Biochemist: The site is a mostly helical surface where leucines lie among glutamates, so a binder has to cover hydrocarbon without stranding charges. The target is a YdhG-like domain-containing protein from Fibrisoma, possibly just one domain of it, and the binder is a nanobody.

Target sequence: MTVDDYIENQLPSCQVLLRRLRQLILNAAPGITEKISWNVPFYTYRNQFVCYLNVLRNDESIDVAFLRGMELTDETGRLEDRGRKTVKSLVVRFLTAADEELVLTYLHEALLLNETQPRKA

Starting nanobody: QVQLVESGGGLVQAGGSLRLSCVVSGSIFSIIYDGWYRQAPGKQRELVAAILSNKRILYVDSVKGRFTISKDNAKKTVYLQMNSLKPEDTADYFCNLLDSRSKFLYVWGQGTQVTVSS

Co-folded model of the target and the binder:
Amino acid sequence: MTVDDYIENQLPSCQVLLRRLRQLILNAAPGITEKISWNVPFYTYRNQFVCYLNVLRNDESIDVAFLRGMELTDETGRLEDRGRKTVKSLVVRFLTAADEELVLTYLHEALLLNETQPRKA
Amino acid sequence: QVQLVESGGGLVQAGGSLRLSCVVSGSIFSIIYDGWYRQAPGKQRELVAAILSNKRILYVDSVKGRFTISKDNAKKTVYLQMNSLKPEDTADYFCNLLDSRSKFLYVWGQGTQVTVSS
């Protein structure tokens, strides 16, 4: 299964959201890579995972799940851990200009963590 | 268009200090982060410090405790205070920023050269 296949299997409204989120992530920095892992699109930067995209069970919302989510600043409280140890998710239902700015803010913090504070062996 | 002008570099003895300035001109919608970068001869440009819109400050390990990034929004200026300088800090230093509308870093300025002598 490819990322294109994953997107094409979703309802039309989710396809639009996924394509826009994919564009935001891939354009955020040179050297971001994309692959299917655990049946969802995963994104890697500096040989470390950044985030994955997942359509939630309501078929209306998309999880932008940050693998280092517990390390992100979240004063607004928009990230949900849902009982996970390190992952936090931003749940996206609509992409207004404000929603895009929020996605970019969390995304770039995650990229900068990979760049400045890489996880050491 | 947005322009980035670095200044404050020079020749300094090891253990010394320098303060770099980055003056930003042009129209900016919303800054996601500001960053200082450096490029030593024969090496790729690397990030050394960033200050995010949420006020978080990040440093690479090699400069933690020695360098301080700060900004003055009224002057549209980003600073890098460099203390306890080492010969390994010798490089061209550049600033950049990520604007929420551009979604990419701007064209690099000329930079400012820092040379740390033994």

Structural biologist: All the structures and outcomes we discuss are model predictions, and none is an experimental result. Numbering runs sequentially along each chain, without an antibody scheme. Each mutant is compared with the working design, the best one so far.

Biochemist: Is the Leu58Ser mutant predicted to be a stronger or weaker binder than the starting nanobody?

Structural biologist: Much weaker. In CDR2, Leu58 lies against the target's Leu112, Leu113 and Thr116, while serine reaches only Leu112. Other contacts shift, and the binder's Val60 also leaves Thr116. A small polar side chain probably cannot cover this greasy patch, so leucine stays.

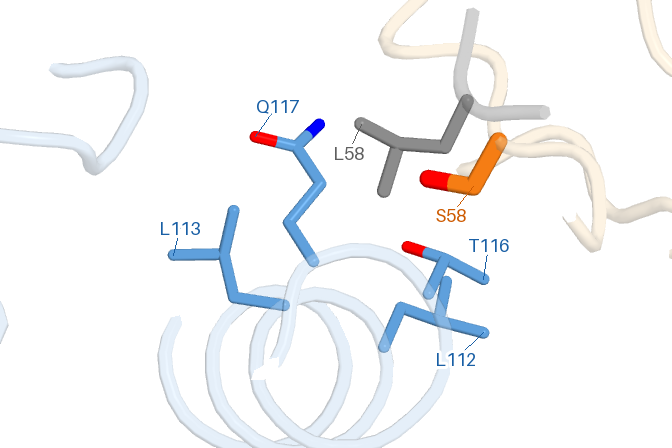
Leu58Ser beside the target's Leu112, Leu113 and Thr116, with the old side chain gray, the new one orange and target residues blue. The close-ups each come from a single predicted structure, whose polar contacts are dashed; the discussion ignores those that don't recur across predictions.

Biochemist: After Phe104Ser, does the modelled nanobody bind more or less avidly?

Structural biologist: More avidly, it seems. This CDR3 phenylalanine rests against the target's Asn27, whereas serine makes no lasting contact. Losing a contact doesn't explain the gain, though a bulky ring may suit that polar spot poorly. Phe104Ser enters the working design.

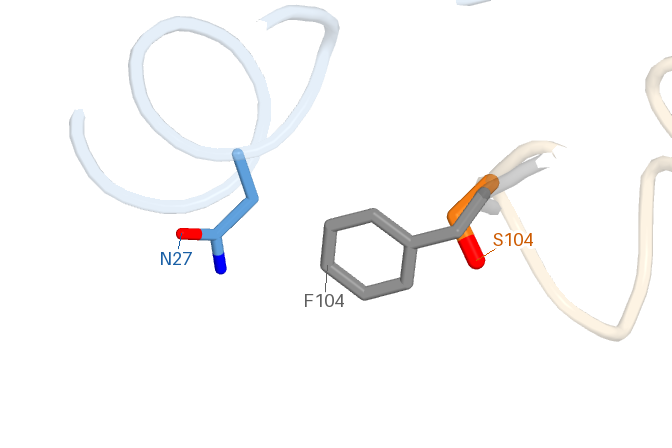
Phe104Ser near the target's Asn27.

Biochemist: Should Arg56Lys be considered a gain-of-binding mutation?

Structural biologist: No, it is predicted to lose a great deal of binding. Arg56, in CDR2, forms a salt bridge with the target's Glu109 and a hydrogen bond to the backbone of Glu71. Lysine keeps the bridge but drops the backbone bond, and the binder's Leu58 slips off the target's Leu113. Charge alone appears insufficient: arginine's broad guanidinium group can serve both partners at once.

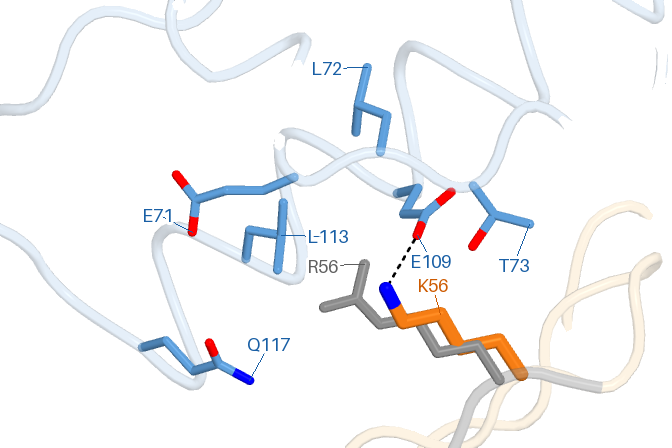
Arg56Lys with the target's Glu71, Glu109 and Leu113.

Biochemist: Does Ser100Tyr come out stronger or weaker than the working design?

Structural biologist: Weaker, in the prediction. Ser100 in CDR3 touches the target's Glu101, and tyrosine extends that to Glu100 and Leu104. The binder's Tyr106 gains a hydrogen bond to the backbone of the target's Ala28, but its Lys103 loses touch with the target's Leu24 and Leu104. The ring may displace the loop at a cost the added contacts don't repay.

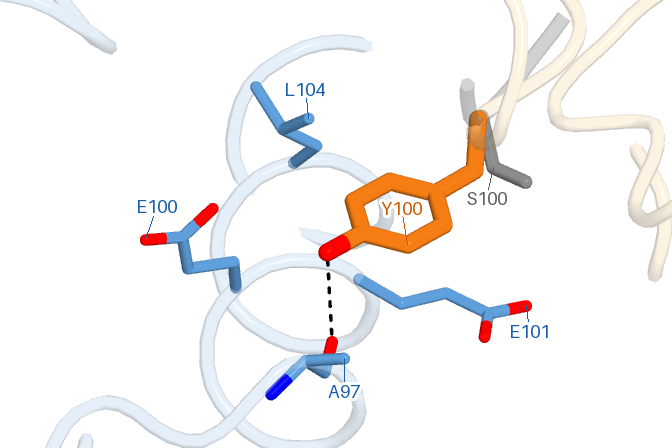
Ser100Tyr beside the target's Glu100, Glu101 and Leu104.

Biochemist: With Arg56Val, is binding expected to be more or less avid?

Structural biologist: Far less avid. The model cannot place this mutant on the target with confidence, so I can't describe new contacts. Valine's side chain can neither pair with the target's Glu109 nor donate a hydrogen bond to Glu71. Together with the lysine result, that suggests the position needs arginine's reach and hydrogen bonding as well as its charge.

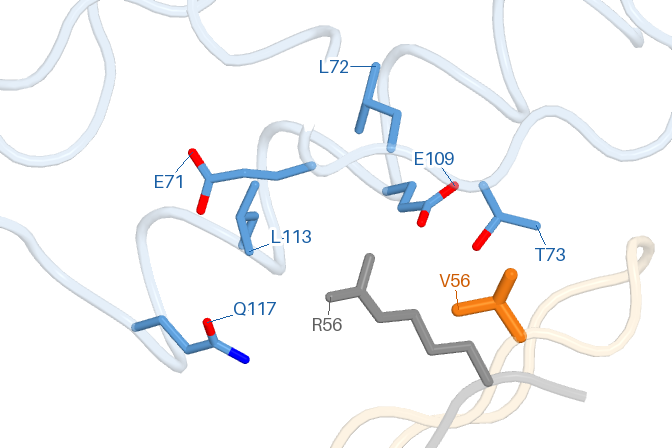
Arg56Val with the target's Glu71, Thr73 and Glu109.

Biochemist: Does Ile57Thr count as a gain of binding?

Structural biologist: No, predicted binding is neutral. Although this CDR2 position sits between the binder's Arg56 and Leu58, neither isoleucine nor threonine holds a contact with the target. The working design keeps isoleucine.

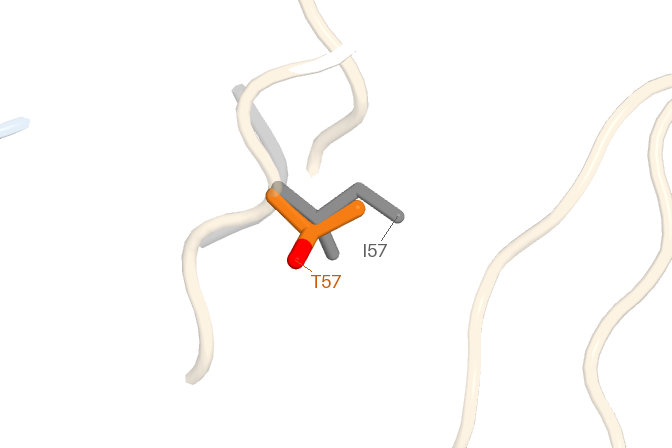
Ile57Thr, with no target residue close enough to be drawn.

Biochemist: Is Ile32Arg a stronger or weaker binder in the model?

Structural biologist: Far weaker. Ile32, in CDR1, nestles against the target's Leu104, and with arginine no trustworthy arrangement of the complex emerges. The target's Glu101 is nearby, but I infer that a long, charged side chain is a poor substitute for compact hydrocarbon against that leucine.

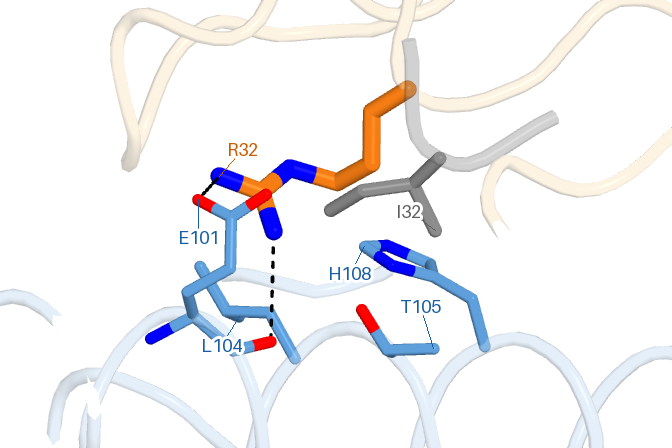
Ile32Arg among the target's Glu101, Leu104, Thr105 and His108.

Biochemist: And after Ile32His, more or less avid?

Structural biologist: Much less avid, by the prediction. Histidine keeps contact with the target's Leu104 and adds a hydrogen bond to Glu101, and some new contacts appear elsewhere. However, the binder's Leu58 comes away from the target's Leu113 and Thr116. A polar ring here may shift the whole nanobody. Both replacements point to a preference for an aliphatic side chain, so Ile32 stays.

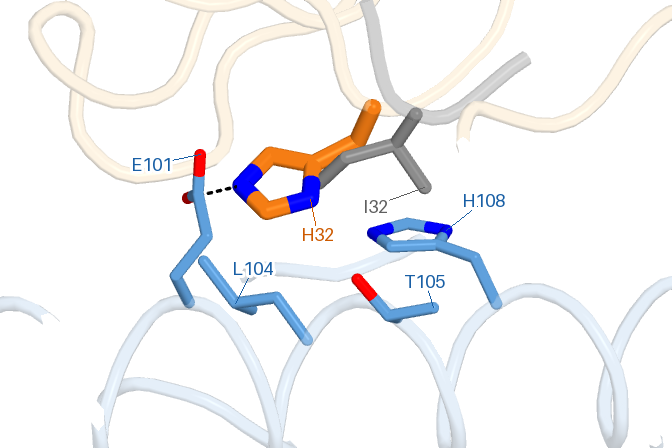
Ile32His beside the target's Glu101, Leu104 and His108.

Biochemist: Would you call Phe29Ser a gain-of-binding mutation?

Structural biologist: No, computed binding is about the same. Neither residue at this CDR1 position engages the target steadily, which probably explains why so large a chemical change matters so little. It isn't carried forward.

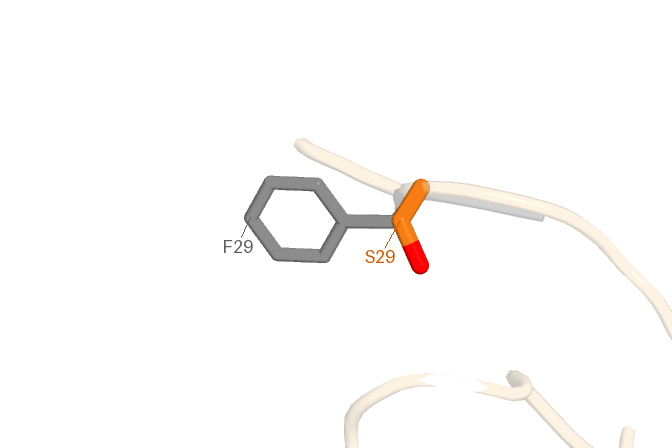
Phe29Ser, with no target residue within drawing range.

Biochemist: Is the Leu98Val mutant stronger or weaker than the working design?

Structural biologist: It is predicted to be stronger. Both side chains, in CDR3, lean on the target's His108, so the contacts don't account for the difference. The shorter, beta-branched valine might fit the ring more comfortably or steady the base of the loop. Leu98Val joins Phe104Ser in the working design.

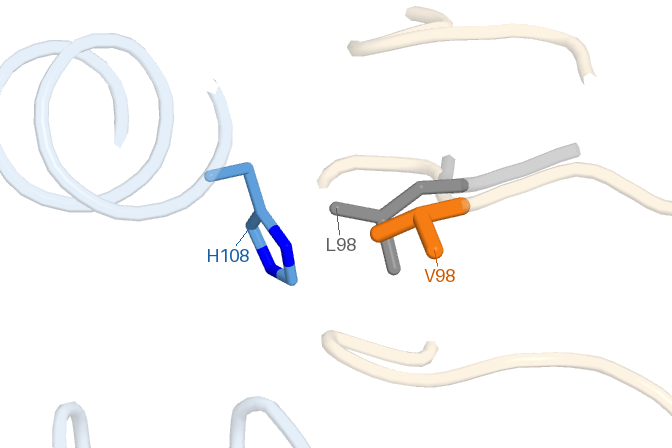
Leu98Val against the target's His108.

Biochemist: After Asn54Lys, does the nanobody hold the target more or less avidly?

Structural biologist: Far less avidly, the model suggests. Asn54 in CDR2 touches the target's Thr73 and hydrogen-bonds to Glu109. Lysine retains only the Thr73 contact and forms no salt bridge, despite the acidic surroundings. It may be too long for the space, and its charge would sit close to the binder's own Arg56.

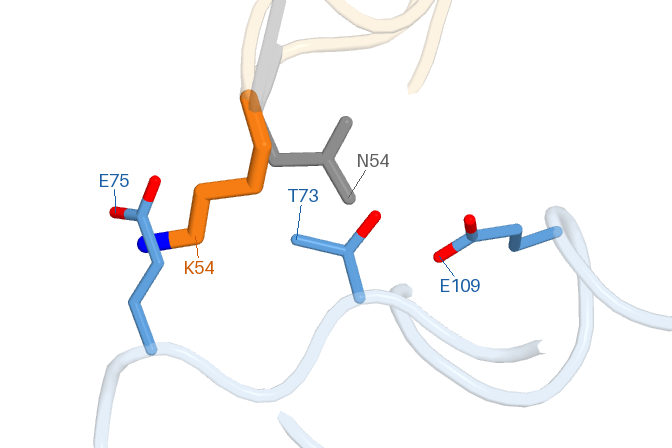
Asn54Lys with the target's Thr73, Glu75 and Glu109.

Biochemist: Should Lys103Gly be considered a gain of binding?

Structural biologist: Yes, it gains predicted binding. This CDR3 lysine contacts the target's Leu24 and Leu104 but brings a positive charge near Arg20. Glycine gives up those contacts and the repulsion, while keeping a backbone hydrogen bond to the target's His108. The binder's Ser102 backbone now bonds to the target's Asn27, and Ser104 also touches Asn27, although Val60 leaves the target's Thr116. Charge relief and a more flexible loop could both contribute. The working design takes Lys103Gly.

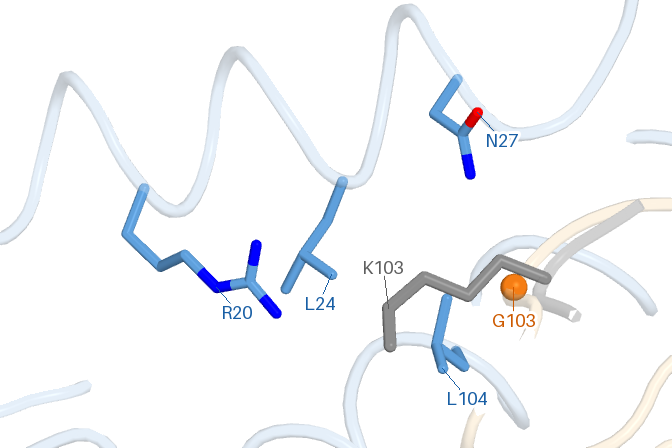
Lys103Gly near the target's Arg20, Leu24, Asn27 and Leu104.

Biochemist: Does Tyr59Leu make a stronger or weaker binder?

Structural biologist: Neither, it is modelled about on par with the working design. Tyrosine and leucine at this CDR2 position both merely graze the target's Thr116, so the ring seems to contribute little. The binder's Asn54 picks up a hydrogen bond to the target's Thr73, without evident benefit. Tyrosine stays.

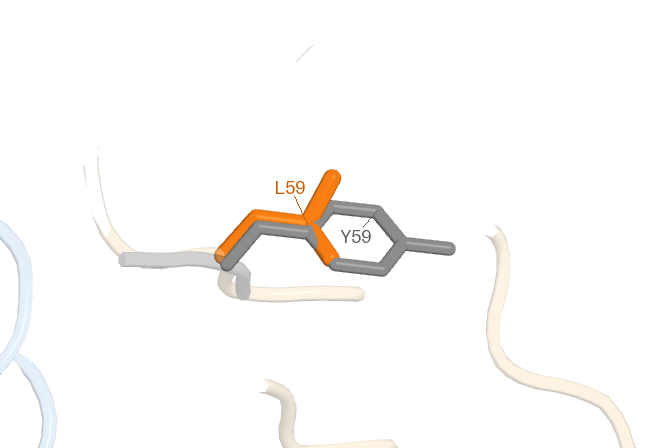
Tyr59Leu, with no target residue near enough to be shown.

Biochemist: With Ser53Lys, is binding more or less avid?

Structural biologist: Apparently neither; predicted binding looks unchanged. Ser53 in CDR2 only brushes the target's Thr105, whereas lysine forms a salt bridge with Glu101. Meanwhile the binder's Asn54 trades its hydrogen bond with Glu109 for one with Thr73. The changes may cancel, or an exposed salt bridge may be worth little in water. We keep serine.

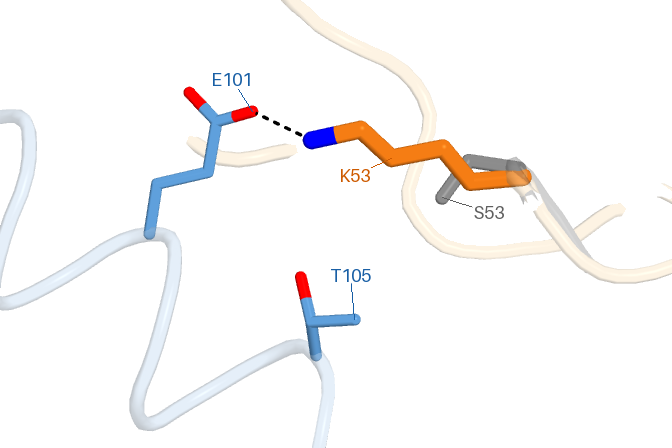
Ser53Lys with the target's Glu101 and Thr105.

Biochemist: Is Tyr59Phe a gain-of-binding mutation?

Structural biologist: No, the prediction is neutral. Removing the hydroxyl leaves the same glancing contact with the target's Thr116. As with leucine, this side chain appears too peripheral to matter much, and the mutation isn't kept.

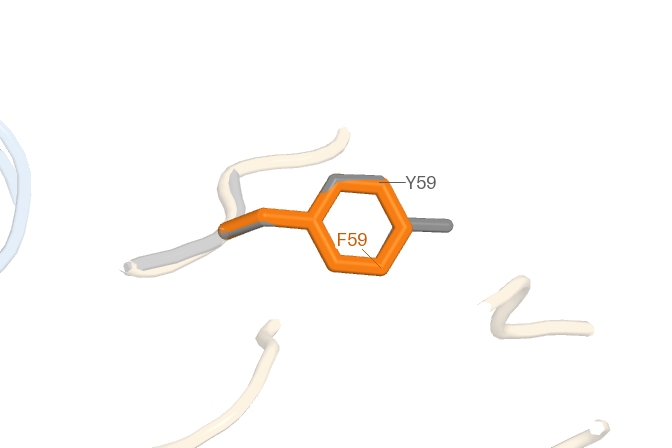
Tyr59Phe, with no target residue close enough to appear.

Biochemist: Is the Ser30Pro mutant stronger or weaker than the working design?

Structural biologist: About level in computed binding. Ser30 in CDR1 hydrogen-bonds to the target's Glu101, while proline simply rests against that residue. The bond therefore looks dispensable, or proline's contact makes up for it. Serine remains.

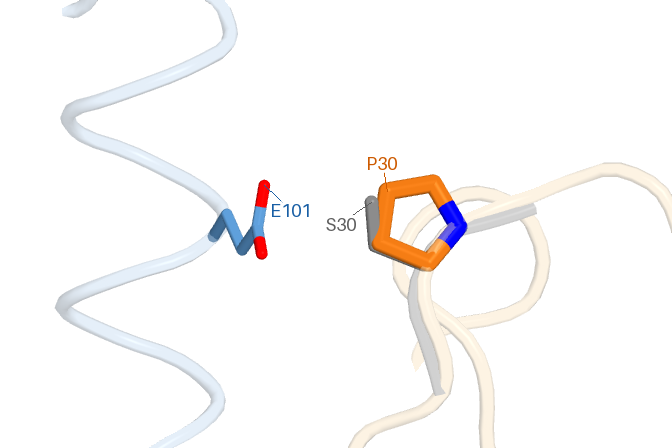
Ser30Pro beside the target's Glu101.

Biochemist: Which design comes out best overall?

Structural biologist: The one carrying Leu98Val + Lys103Gly + Phe104Ser. It is predicted to bind far better than the starting nanobody, and its interface is modelled with confidence.

Final nanobody: QVQLVESGGGLVQAGGSLRLSCVVSGSIFSIIYDGWYRQAPGKQRELVAAILSNKRILYVDSVKGRFTISKDNAKKTVYLQMNSLKPEDTADYFCNLVDSRSGSLYVWGQGTQVTVSS

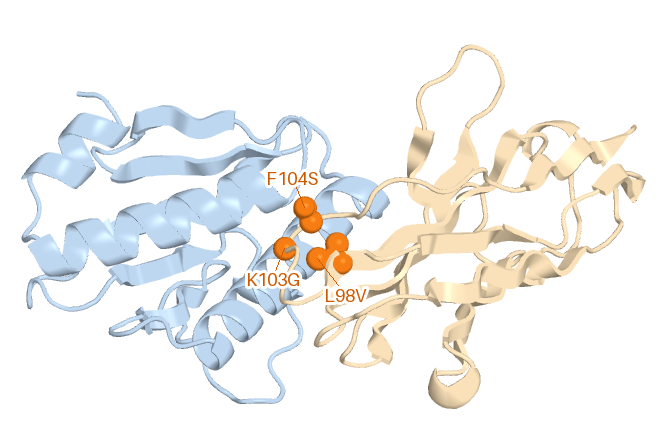
The whole final complex, with the target pale blue, the binder pale orange and the side chains that differ from the start as orange spheres.

Biochemist: So what does this target want from a binder?

Structural biologist: The predictions favor nonpolar cover for its exposed leucines. The binder's Leu58 spans the target's Leu112, Leu113 and Thr116, and Ile32 meets Leu104 and His108. Tyr33, Leu47, Ala50 and Leu52 of the binder also gather around the target's Leu112, though no mutant tests them. Beside that patch, the preference is for closely fitted polar groups: Arg56 linking the target's Glu109 to the Glu71 backbone, and a short Asn54 by Thr73 and Glu109.

In CDR3 the predictions favor smaller residues: Val98 against the target's His108, Ser100 by Glu101, and Gly103 and Ser104 in a loop whose backbone bonds to the target's His108 and Asn27. Binder positions 29, 30, 53, 57 and 59 tolerate the changes tried but offer no gain.

The things to avoid are polar replacements at binder positions 32 and 58, the loss of Arg56, aromatic bulk at 100 or 104, and a positive charge near the target's Arg20. Nor do the predictions reward adding basic residues simply because the surface is rich in glutamate.